# Nanobody variants against a Devosia DUF6894 domain-containing protein

The target is a DUF6894 domain-containing protein from Devosia; the sequence below may be only one domain of it. The binder is a nanobody, and residue numbers simply count along each chain as shown.

Target: MPKFTFETQRSDEETEPDFVTGEFDTVEHARREANQAFHEMAMDVRPSAELSTVRVTVKDDQGRIVARRVARFEAEDINP

Starting nanobody: QVQLQESGGGLVQAGGSLRLSCAASGSDDRLNIMGWYRQAPGKLRELVAAINSRGSTVYADSVKGRFTISRDNAKNTVYLQMNSLKAEDTAVYYCNAERSQVLEILSYWGQGTQVTVSS

Predicted complex (target, then binder):
Amino acid sequence: MPKFTFETQRSDEETEPDFVTGEFDTVEHARREANQAFHEMAMDVRPSAELSTVRVTVKDDQGRIVARRVARFEAEDINP
Amino acid sequence: QVQLQESGGGLVQAGGSLRLSCAASGSDDRLNIMGWYRQAPGKLRELVAAINSRGSTVYADSVKGRFTISRDNAKNTVYLQMNSLKAEDTAVYYCNAERSQVLEILSYWGQGTQVTVSS
């Protein structure tokens, strides 16, 4: 069964990427798993004054990127 | 730009050991993930092992228990200790490194080093 590597990263460039592997019968199945992981990570972001990012990158067993999901989060208080 | 230089490849008898090194130069930023891929003639390139700057690792099933990846963050260098080598480990081994940016991942590849395991 094909093995995929999921690289996950939260926050700006300071956060160290983590990674884990999973086996899926198709690239499309791995992409759906990336969507689920990405959604869960995005729900955990607490808005702040600084730019935050969430990224999930999926690589096949050849090291080719087959999916990427990225979100940017900003929060700004506007008080005259 | 980041330049990757592999070393340590060569010819070794089955059951033997080799240690690959890959030194990164040309960047003052941390390389977040470093790793090794291999490609045998007529086959697709495959992941061998990868390691992040905190020491978390992943391995191909075919090398677990025999290969160990490690890194020296101060030298921006990754190592692959290959023990109990088999003929099927014969391949060109490529160093790979990634630097994560806010909205992009920059990926770098070495030129490769040949590992040949004789029966």
């Amino acid at each position: 069964m094909p093995k995929f590597t999921f690289e996950t990263q939260r926050s700006d460039e300071e956060t160290e990427p983590d990674f884990v592997t999973g086996e899926f019968d198709t690239v499309e199945h791995a992409r759906r798993e990336a969507n689920q992981a990405f959604h869960e990570m995005a729900m955990d972001v607490r808005p702040s004054a600084e730019l935050s990012t969430v990224r999930v990158t999926v690589k096949d067993d050849q090291g080719r990127i087959v999916a990427r999901r990225v979100a940017r989060f900003e929060a700004e208080d506007i008080n005259p | 730009q980041v330049q990757l230089q592999e070393s340590g490849g060569g010819l070794v008898q089955a059951g033997g050991s080799l240690r690959l090194s890959c030194a990164a130069s040309g960047s003052d930023d941390r390389l977040n993930i470093m790793g090794w891929y291999r490609q045998a003639p007529g086959k697709l390139r495959e992941l061998v092992a990868a390691i992040n700057s905190r020491g978390s690792t992943v391995y191909a099933d075919s090398v677990k228990g025999r290969f160990t990846i490690s890194r020296d963050n101060a030298k921006n260098t990754v190592y692959l200790q290959m023990n109990s080598l088999k003929a099927e480990d014969t391949a060109v081994y490529y160093c790979n490194a990634e630097r994560s940016q806010v909205l992009e991942i920059l990926s770098y590849w070495g030129q490769g080093t040949q590992v040949t395991v004789s029966s």

Everything here is computed, not measured: the structures are models, and each call on binding reflects how favorably a structure prediction model judged the interface.

## 1. Glu98 to Asp, Leu103 to Trp and Glu104 to Asp

Introduce Glu98 to Asp, Leu103 to Trp and Glu104 to Asp, all in CDR3, and what you got was a predicted improvement in binding. The starting sequence had no reliable modelled pose, so there were no earlier contacts to compare. In the new model, Asp98 formed a salt bridge with the target's Lys59, Trp103 lay against its Val70, and Asp104 came just within reach of its Arg68. Acids facing basic residues and a large ring on a greasy one are sensible pairings, though the three mutations can't be ranked against each other. All three went into the parent sequence.

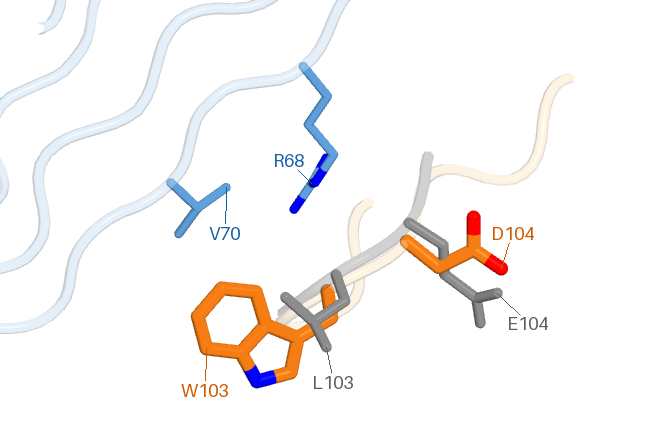
Leu103 to Trp and Glu104 to Asp near the target's Arg68 and Val70, with old side chains in gray, new ones in orange and target residues in blue. Only one of the repeated predictions is pictured each time, with dashes for its possible hydrogen bonds; the text goes by what most predictions agree on, which may be fewer bonds.

## 2. Asn32 to Asp, Asn52 to Glu and Asp104 to Gln

With Asn32 to Asp (CDR1), Asn52 to Glu (CDR2) and Asp104 to Gln (CDR3), the binder was predicted to hold the target far less firmly. In the parent sequence, Asn32 and Asn52 both hydrogen bonded to the target's Glu7, and Asn52 also rested on Phe19. The variant gave no trustworthy pose, so the fate of those contacts is unknown. A likely problem is charge: two new acids were placed where the parent faced an acidic Glu7. The parent sequence stayed as it was.

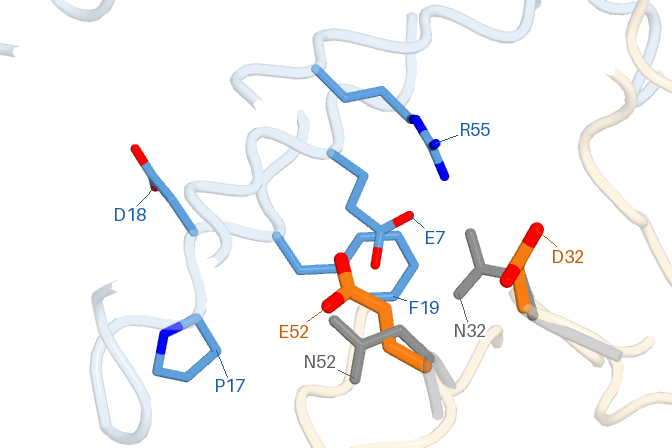
Asn52 to Glu and Asn32 to Asp, laid onto the parent's pose, with the target's Glu7, Asp18 and Phe19 among the residues drawn.

## 3. Ile33 to Thr, Ser56 to Thr and Ile105 to Leu

The variant with Ile33 to Thr (CDR1), Ser56 to Thr (CDR2) and Ile105 to Leu (CDR3) probably bound much less strongly, according to the model. Before the change, Ile33 packed against the target's Glu7 and Phe19, Ser56 against Phe19, and Ile105 against Thr57, Ile65 and Arg68. No dependable pose came back for the variant. Thr33 is more polar than Ile, which may have suited Phe19 poorly, but the other two mutations could equally have contributed. None was kept.

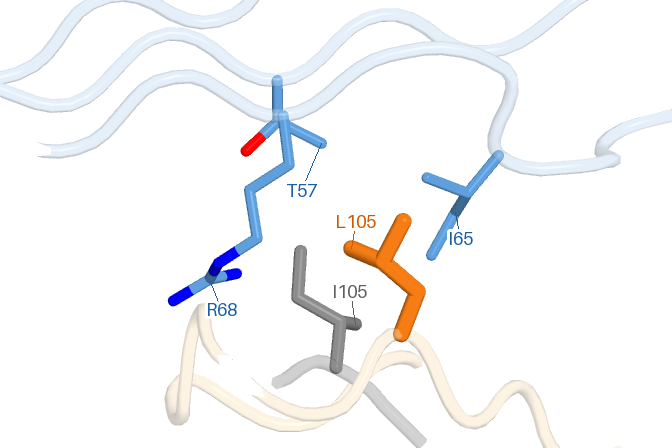
Ile105 to Leu, laid onto the parent's pose, beside the target's Thr57, Ile65 and Arg68.

## 4. Ala50 to Leu, Asn52 to Gln and Ser100 to Asn

Introduce Ala50 to Leu and Asn52 to Gln in CDR2, plus Ser100 to Asn in CDR3, and what you got was a large predicted decline in binding. The parent's Ala50 sat on the target's Phe19, Asn52 touched Phe19 and hydrogen bonded to Glu7, and Ser100 only grazed Arg55. The variant's pose was too uncertain to read. Leu50 and Gln52 are both bulkier than what they replaced, so crowding around Phe19 is a reasonable suspicion. The parent sequence carried on unchanged.

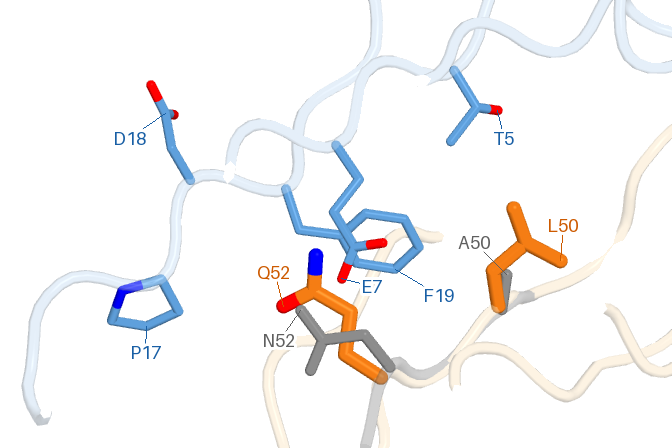
Ala50 to Leu and Asn52 to Gln, laid onto the parent's pose, with the target's Glu7, Asp18 and Phe19 among the residues drawn.

## 5. Asp98 to Asn

With Asp98 to Asn in CDR3, the binder was predicted to hold the target far less firmly. This was a single mutation, so the effect belongs to position 98. Asp98 had made a salt bridge with the target's Lys59. Asn is close in size but carries no charge, so it can't make that salt bridge, and this probably explains the drop. The model found no confident placement for the variant, and Asp98 stayed.

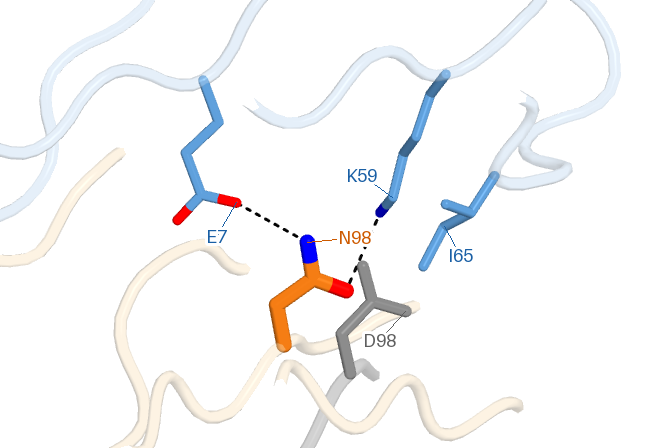
Asp98 to Asn near the target's Glu7, Lys59 and Ile65.

## 6. Val58 to Tyr

The Val58 to Tyr variant, changed only in CDR2, probably bound less strongly, by the model's reckoning. Val58 had packed on the target's Phe19, Val20 and Thr21. Tyr58 kept Phe19 and Thr21, lost Val20, and gained a hydrogen bond to Lys3. Elsewhere, the binder's Asp61 lost its salt bridge with that same Lys3, Ile105 came away from Ile65 and Arg68, and Asp98 ended up near the like-charged Glu7. Ser100 did gain a hydrogen bond to Gln9. The larger ring seems to have cost more contacts than it brought, so Val58 was retained.

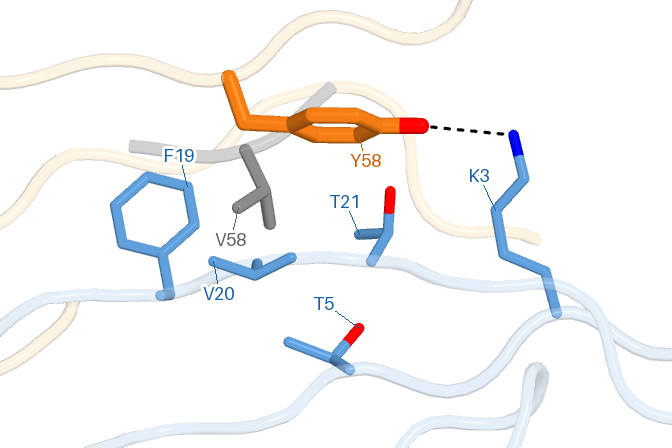
Val58 to Tyr near the target's Lys3, Phe19, Val20 and Thr21.

## 7. Ala50 to Leu, Asn52 to Ile and Asp98 to Val

Introduce Ala50 to Leu and Asn52 to Ile in CDR2, with Asp98 to Val in CDR3, and what you got was a large predicted decline in binding. The parent had Ala50 on the target's Phe19, Asn52 on Phe19 with a hydrogen bond to Glu7, and Asp98 paired with Lys59. No clear pose emerged for the variant. Val98 has no charge to offer Lys59, and Ile52 can't hydrogen bond to Glu7 through its side chain; either loss could have hurt. The parent sequence was not altered.

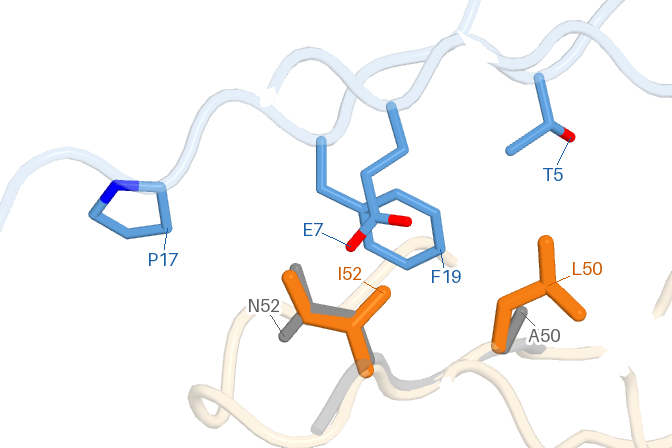
Ala50 to Leu and Asn52 to Ile, laid onto the parent's pose, near the target's Thr5, Glu7, Pro17 and Phe19.

## 8. Asn52 to Thr, Ser56 to Thr and Trp103 to Leu

With Asn52 to Thr and Ser56 to Thr in CDR2 and Trp103 to Leu in CDR3, the binder was predicted to hold the target far less firmly. Asn52 and Ser56 had both touched the target's Phe19, with Asn52 also hydrogen bonded to Glu7, while Trp103 covered Val70. The variant's contacts couldn't be modelled with confidence. Leu is smaller than Trp and would probably cover less of Val70, but the CDR2 mutations can't be ruled out as causes. All three were dropped.

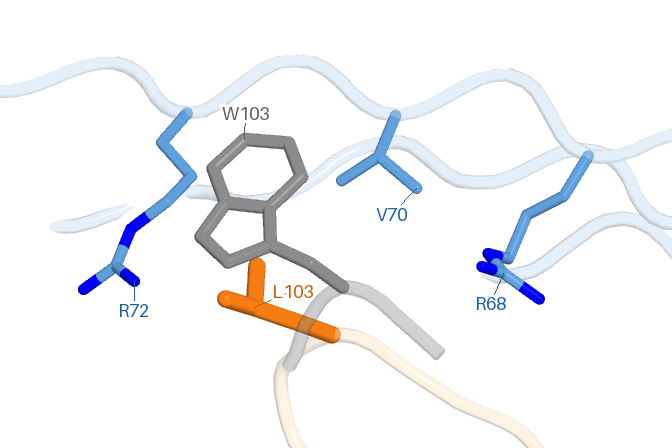
Trp103 to Leu near the target's Arg68, Val70 and Arg72.

## 9. Arg54 to Glu, Ser56 to Gly and Asp98 to Asn

The variant with Arg54 to Glu and Ser56 to Gly in CDR2, plus Asp98 to Asn in CDR3, probably bound much less strongly, as the model saw it. Arg54 had packed on the target's Pro17, Ser56 on Phe19, and Asp98 had been paired with Lys59. Again there was no pose to rely on. Asn98 alone had already come with a large predicted loss, so it may account for much of this one; the CDR2 mutations remain untested on their own. The parent sequence was kept.

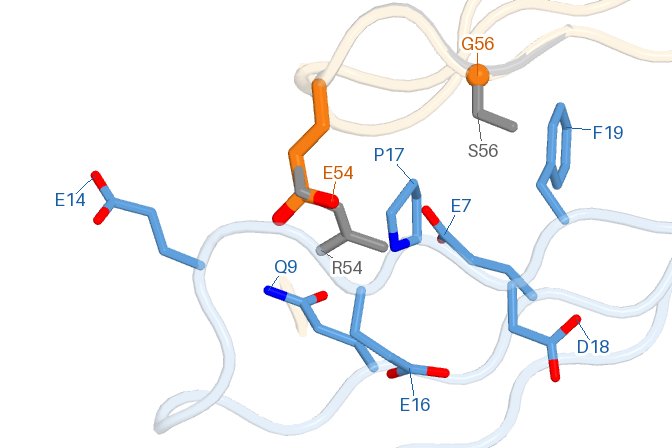
Arg54 to Glu and Ser56 to Gly, laid onto the parent's pose, with the target's Pro17, Asp18 and Phe19 among the residues drawn.

## 10. Ser100 to Gln

Introduce Ser100 to Gln in CDR3 and what you got was a predicted improvement in binding. Ser100 had made only slight contact with the target's Arg55. Gln100 packed on Arg55 and hydrogen bonded to Gln9. A longer polar side chain probably suited this polar patch because it could reach both residues. With nothing else changed, the gain belongs to this mutation, and Gln100 joined the parent sequence.

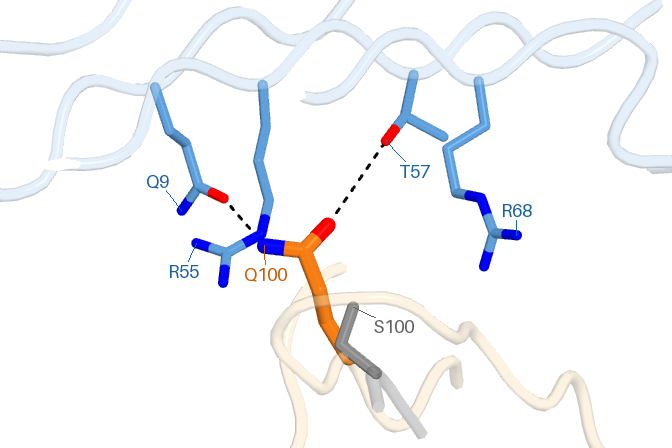
Ser100 to Gln near the target's Gln9, Arg55, Thr57 and Arg68.

## 11. Ile33 to Ser, Asn52 to Thr and Trp103 to Leu

With Ile33 to Ser (CDR1), Asn52 to Thr (CDR2) and Trp103 to Leu (CDR3), the binder was predicted to hold the target less firmly. Ser33 stayed on the target's Phe19 and hydrogen bonded to Glu7. Thr52 touched Pro17 and Phe19 but lost Asn52's hydrogen bond to Glu7. Trp103 had packed on Val70 and Arg72, with a backbone hydrogen bond to Arg68; Leu103 kept only faint contact with Arg68 and Val70. Ser56 also left Phe19, Val58 left Val20, and Asp98 drew near Glu7, while Leu44 gained contact with Gln62. The smaller side chain at 103 probably contributed, but the trio can't be separated. The parent sequence stood.

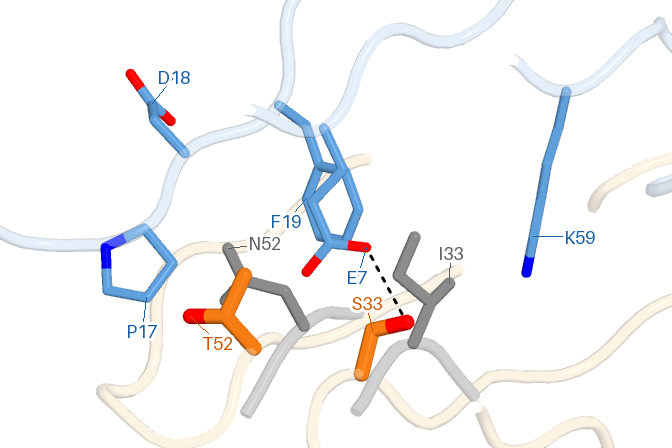
Ile33 to Ser and Asn52 to Thr, with the target's Glu7, Pro17, Asp18 and Phe19 among the residues drawn.

## 12. Asp98 to Glu

The Asp98 to Glu variant probably bound much less strongly, in the model's estimate. Glu98 kept the salt bridge with the target's Lys59, but it also came close to Glu7, where like charges repel. Asn32 and Asn52 lost their hydrogen bonds to Glu7, Arg54 left Pro17, and the binder's Lys64 came near the target's Lys3. New contacts from Leu44 to Gln62 and from Gln100 to Glu7 evidently didn't compensate. The extra length of Glu is the likely culprit, so Asp98 stayed.

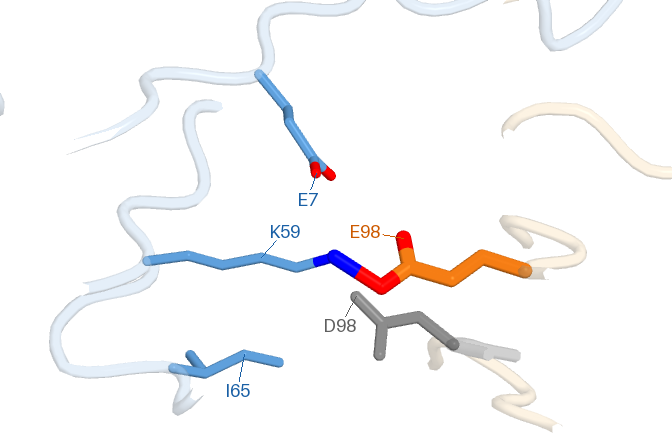
Asp98 to Glu near the target's Glu7, Lys59 and Ile65.

## 13. Asn96 to Tyr

Introduce Asn96 to Tyr in CDR3 and what you got was a large predicted decline in binding. Asn96 had hydrogen bonded to the target's Lys59. The variant had no reliable pose, so what Tyr96 did there is unknown. Its much larger aromatic side chain may simply have been too big for the spot. Asn96 remained in the parent sequence.

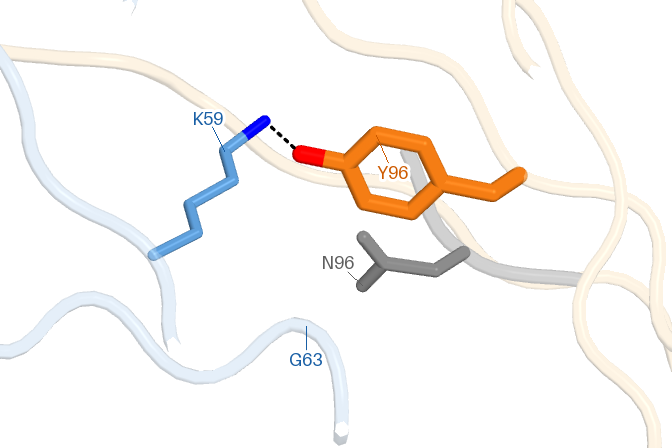
Asn96 to Tyr near the target's Lys59 and Gly63.

## 14. Arg30 to Asn and Ile51 to Gln

With Arg30 to Asn in CDR1 and Ile51 to Gln in CDR2, the binder was predicted to hold the target more firmly. Neither position explains this directly: residue 30 had no steady contact before or after, and residue 51 only skimmed the target's Phe19 both times. The changes were in neighbors. Asn52 and Ser56 gained hydrogen bonds to Asp18, and Arg54 gained a salt bridge with it. In exchange, Arg54 left Pro17, Gln100 left Arg55, and Asp104 lost a salt bridge with Arg68. Both mutations were carried forward.

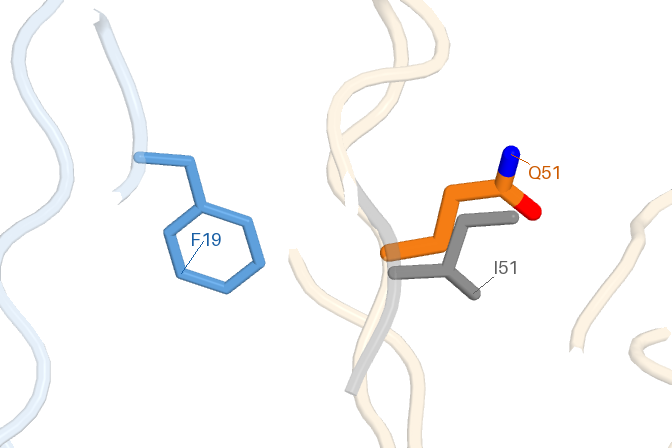
Ile51 to Gln near the target's Phe19.

## 15. Asp28 to Thr and Asn96 to Gln

The variant with Asp28 to Thr in CDR1 and Asn96 to Gln in CDR3 probably bound less strongly, going by the prediction. The contacts don't show why. Residue 28 had no steady contact either way, and Gln96 kept the hydrogen bond to the target's Lys59. Gln100 even regained Arg55, Gln101 added a backbone hydrogen bond to Arg55, and Asp104 regained its salt bridge with Arg68. Neither mutation was kept.

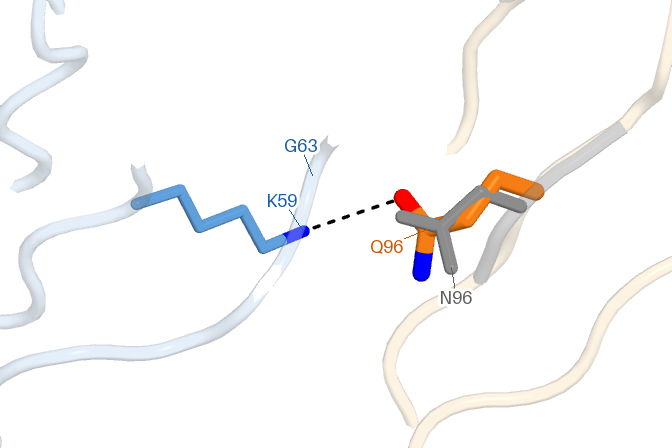
Asn96 to Gln near the target's Lys59 and Gly63.

## 16. Ser56 to Leu and Asp104 to Trp

Introduce Ser56 to Leu in CDR2 and Asp104 to Trp in CDR3 and what you got was a large predicted decline in binding. Ser56 had hydrogen bonded to the target's Asp18 and touched Phe19, and Asp104 had lain at the edge of Arg68. The variant's pose was not dependable. Leu56 can't offer Asp18 a side-chain hydrogen bond, and Trp104 removes a negative charge near Arg68, so either could have hurt. The parent sequence held.

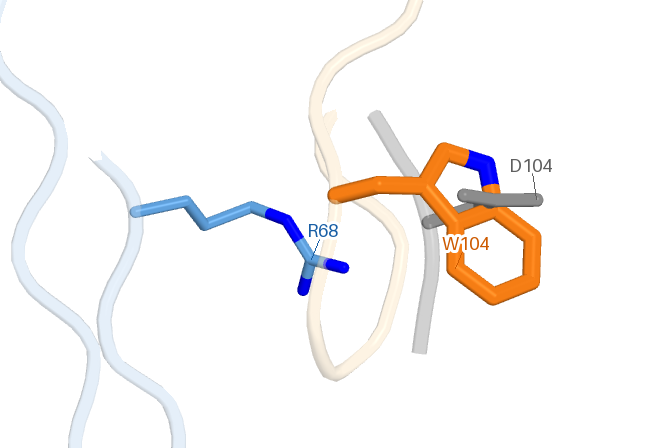
Asp104 to Trp, laid onto the parent's pose, near the target's Arg68.

## 17. Trp103 to Leu

With Trp103 to Leu in CDR3, the binder was predicted to hold the target far less firmly. Here the mutation stood alone, so the loss can be assigned to it. Trp103 had packed on the target's Val70 and Arg72 and made a backbone hydrogen bond to Arg68. No confident model of the variant was available, but Leu is smaller and lacks the aromatic ring, and probably couldn't cover the same surface. Trp103 stayed.

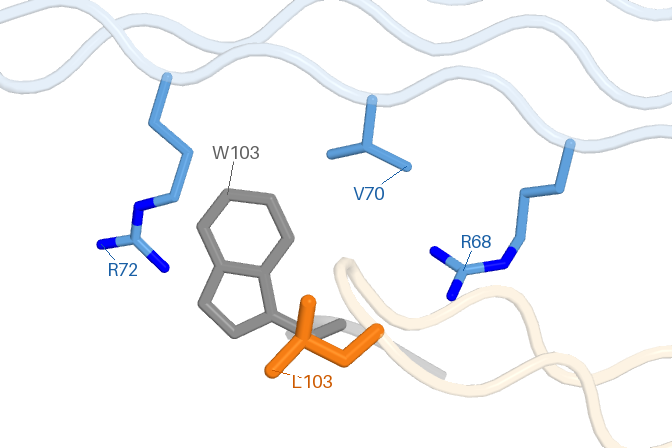
Trp103 to Leu, laid onto the parent's pose, near the target's Arg68, Val70 and Arg72.

## 18. Ser53 to Asp, Asn96 to Gln and Leu106 to Glu

The variant with Ser53 to Asp in CDR2, and Asn96 to Gln and Leu106 to Glu in CDR3, probably bound more strongly, the model suggested. Gln96 again kept the hydrogen bond to the target's Lys59. Ser53 had lightly touched Gln9, but Asp53 had no steady contact, and residue 106 had none before or after. Arg54 gained a salt bridge with Glu7 and packed on Gln9. Against that, Asn32 lost its hydrogen bond to Glu7, Trp103 lost its backbone one to Arg68, and the binder's Glu46 came near the like-charged Asp61. The contacts don't settle which mutation mattered. All three were adopted.

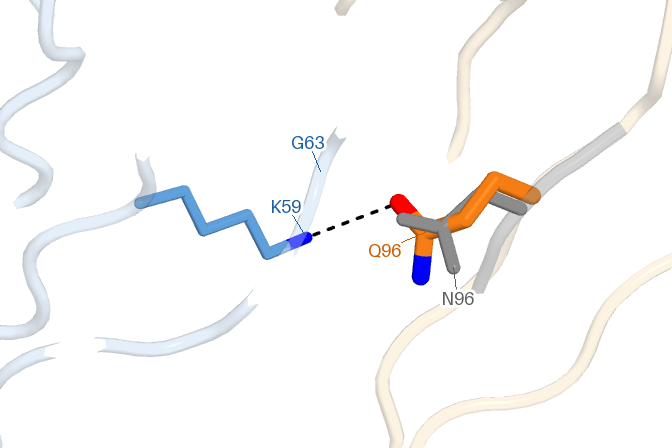
Asn96 to Gln near the target's Lys59 and Gly63.

This last variant was the overall best, with predicted binding far better than the starting sequence's.

Final nanobody: QVQLQESGGGLVQAGGSLRLSCAASGSDDNLNIMGWYRQAPGKLRELVAAQNDRGSTVYADSVKGRFTISRDNAKNTVYLQMNSLKAEDTAVYYCQADRQQVWDIESYWGQGTQVTVSS

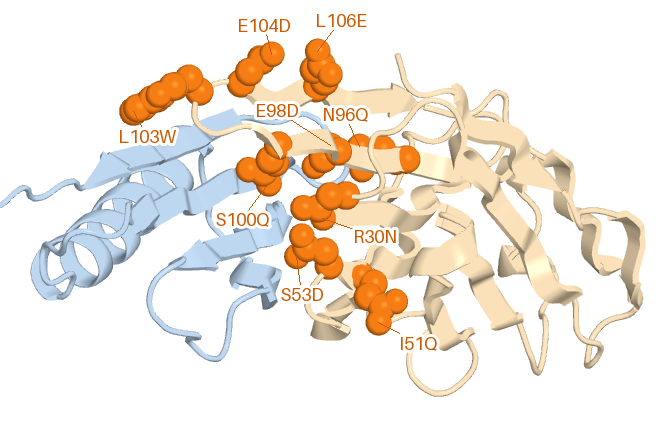
The whole final complex, with the target in pale blue, the binder in pale orange and the side chains that differ from the start as orange spheres.

## What this target wants from a binder

The predictions favor a short acid at position 98, facing the target's Lys59. Asn lost the charge and Glu came too close to Glu7, and each alone brought a large predicted decline. They also favor Trp at 103, over Val70 and Arg72; Leu alone was much worse. At 100, a long polar side chain such as Gln did better than Ser, in reach of Arg55 and its polar neighbors.

Around Phe19, the final model relied on Ile33, Ala50, Asn52, Ser56 and Val58. Tyr at 58 was predicted to be worse on its own. Larger residues at 50 and every replacement tried at 52 appeared only in losing combinations, so keeping Ala50 and Asn52 is sensible but not proven. The target's Glu7 and Asp18 seem to call for hydrogen bonding groups or a positive charge, as from Asn52, Ser56 and Arg54, and extra acids aimed at them look risky.

At 96, Asn and Gln both reached Lys59, while Tyr was much worse. Gln96 appeared in one losing and one winning combination, so it doesn't look decisive by itself. The gains that came with mutations at 30, 51, 53 and 106 are best treated as group effects, since those side chains made little or no direct contact with the target.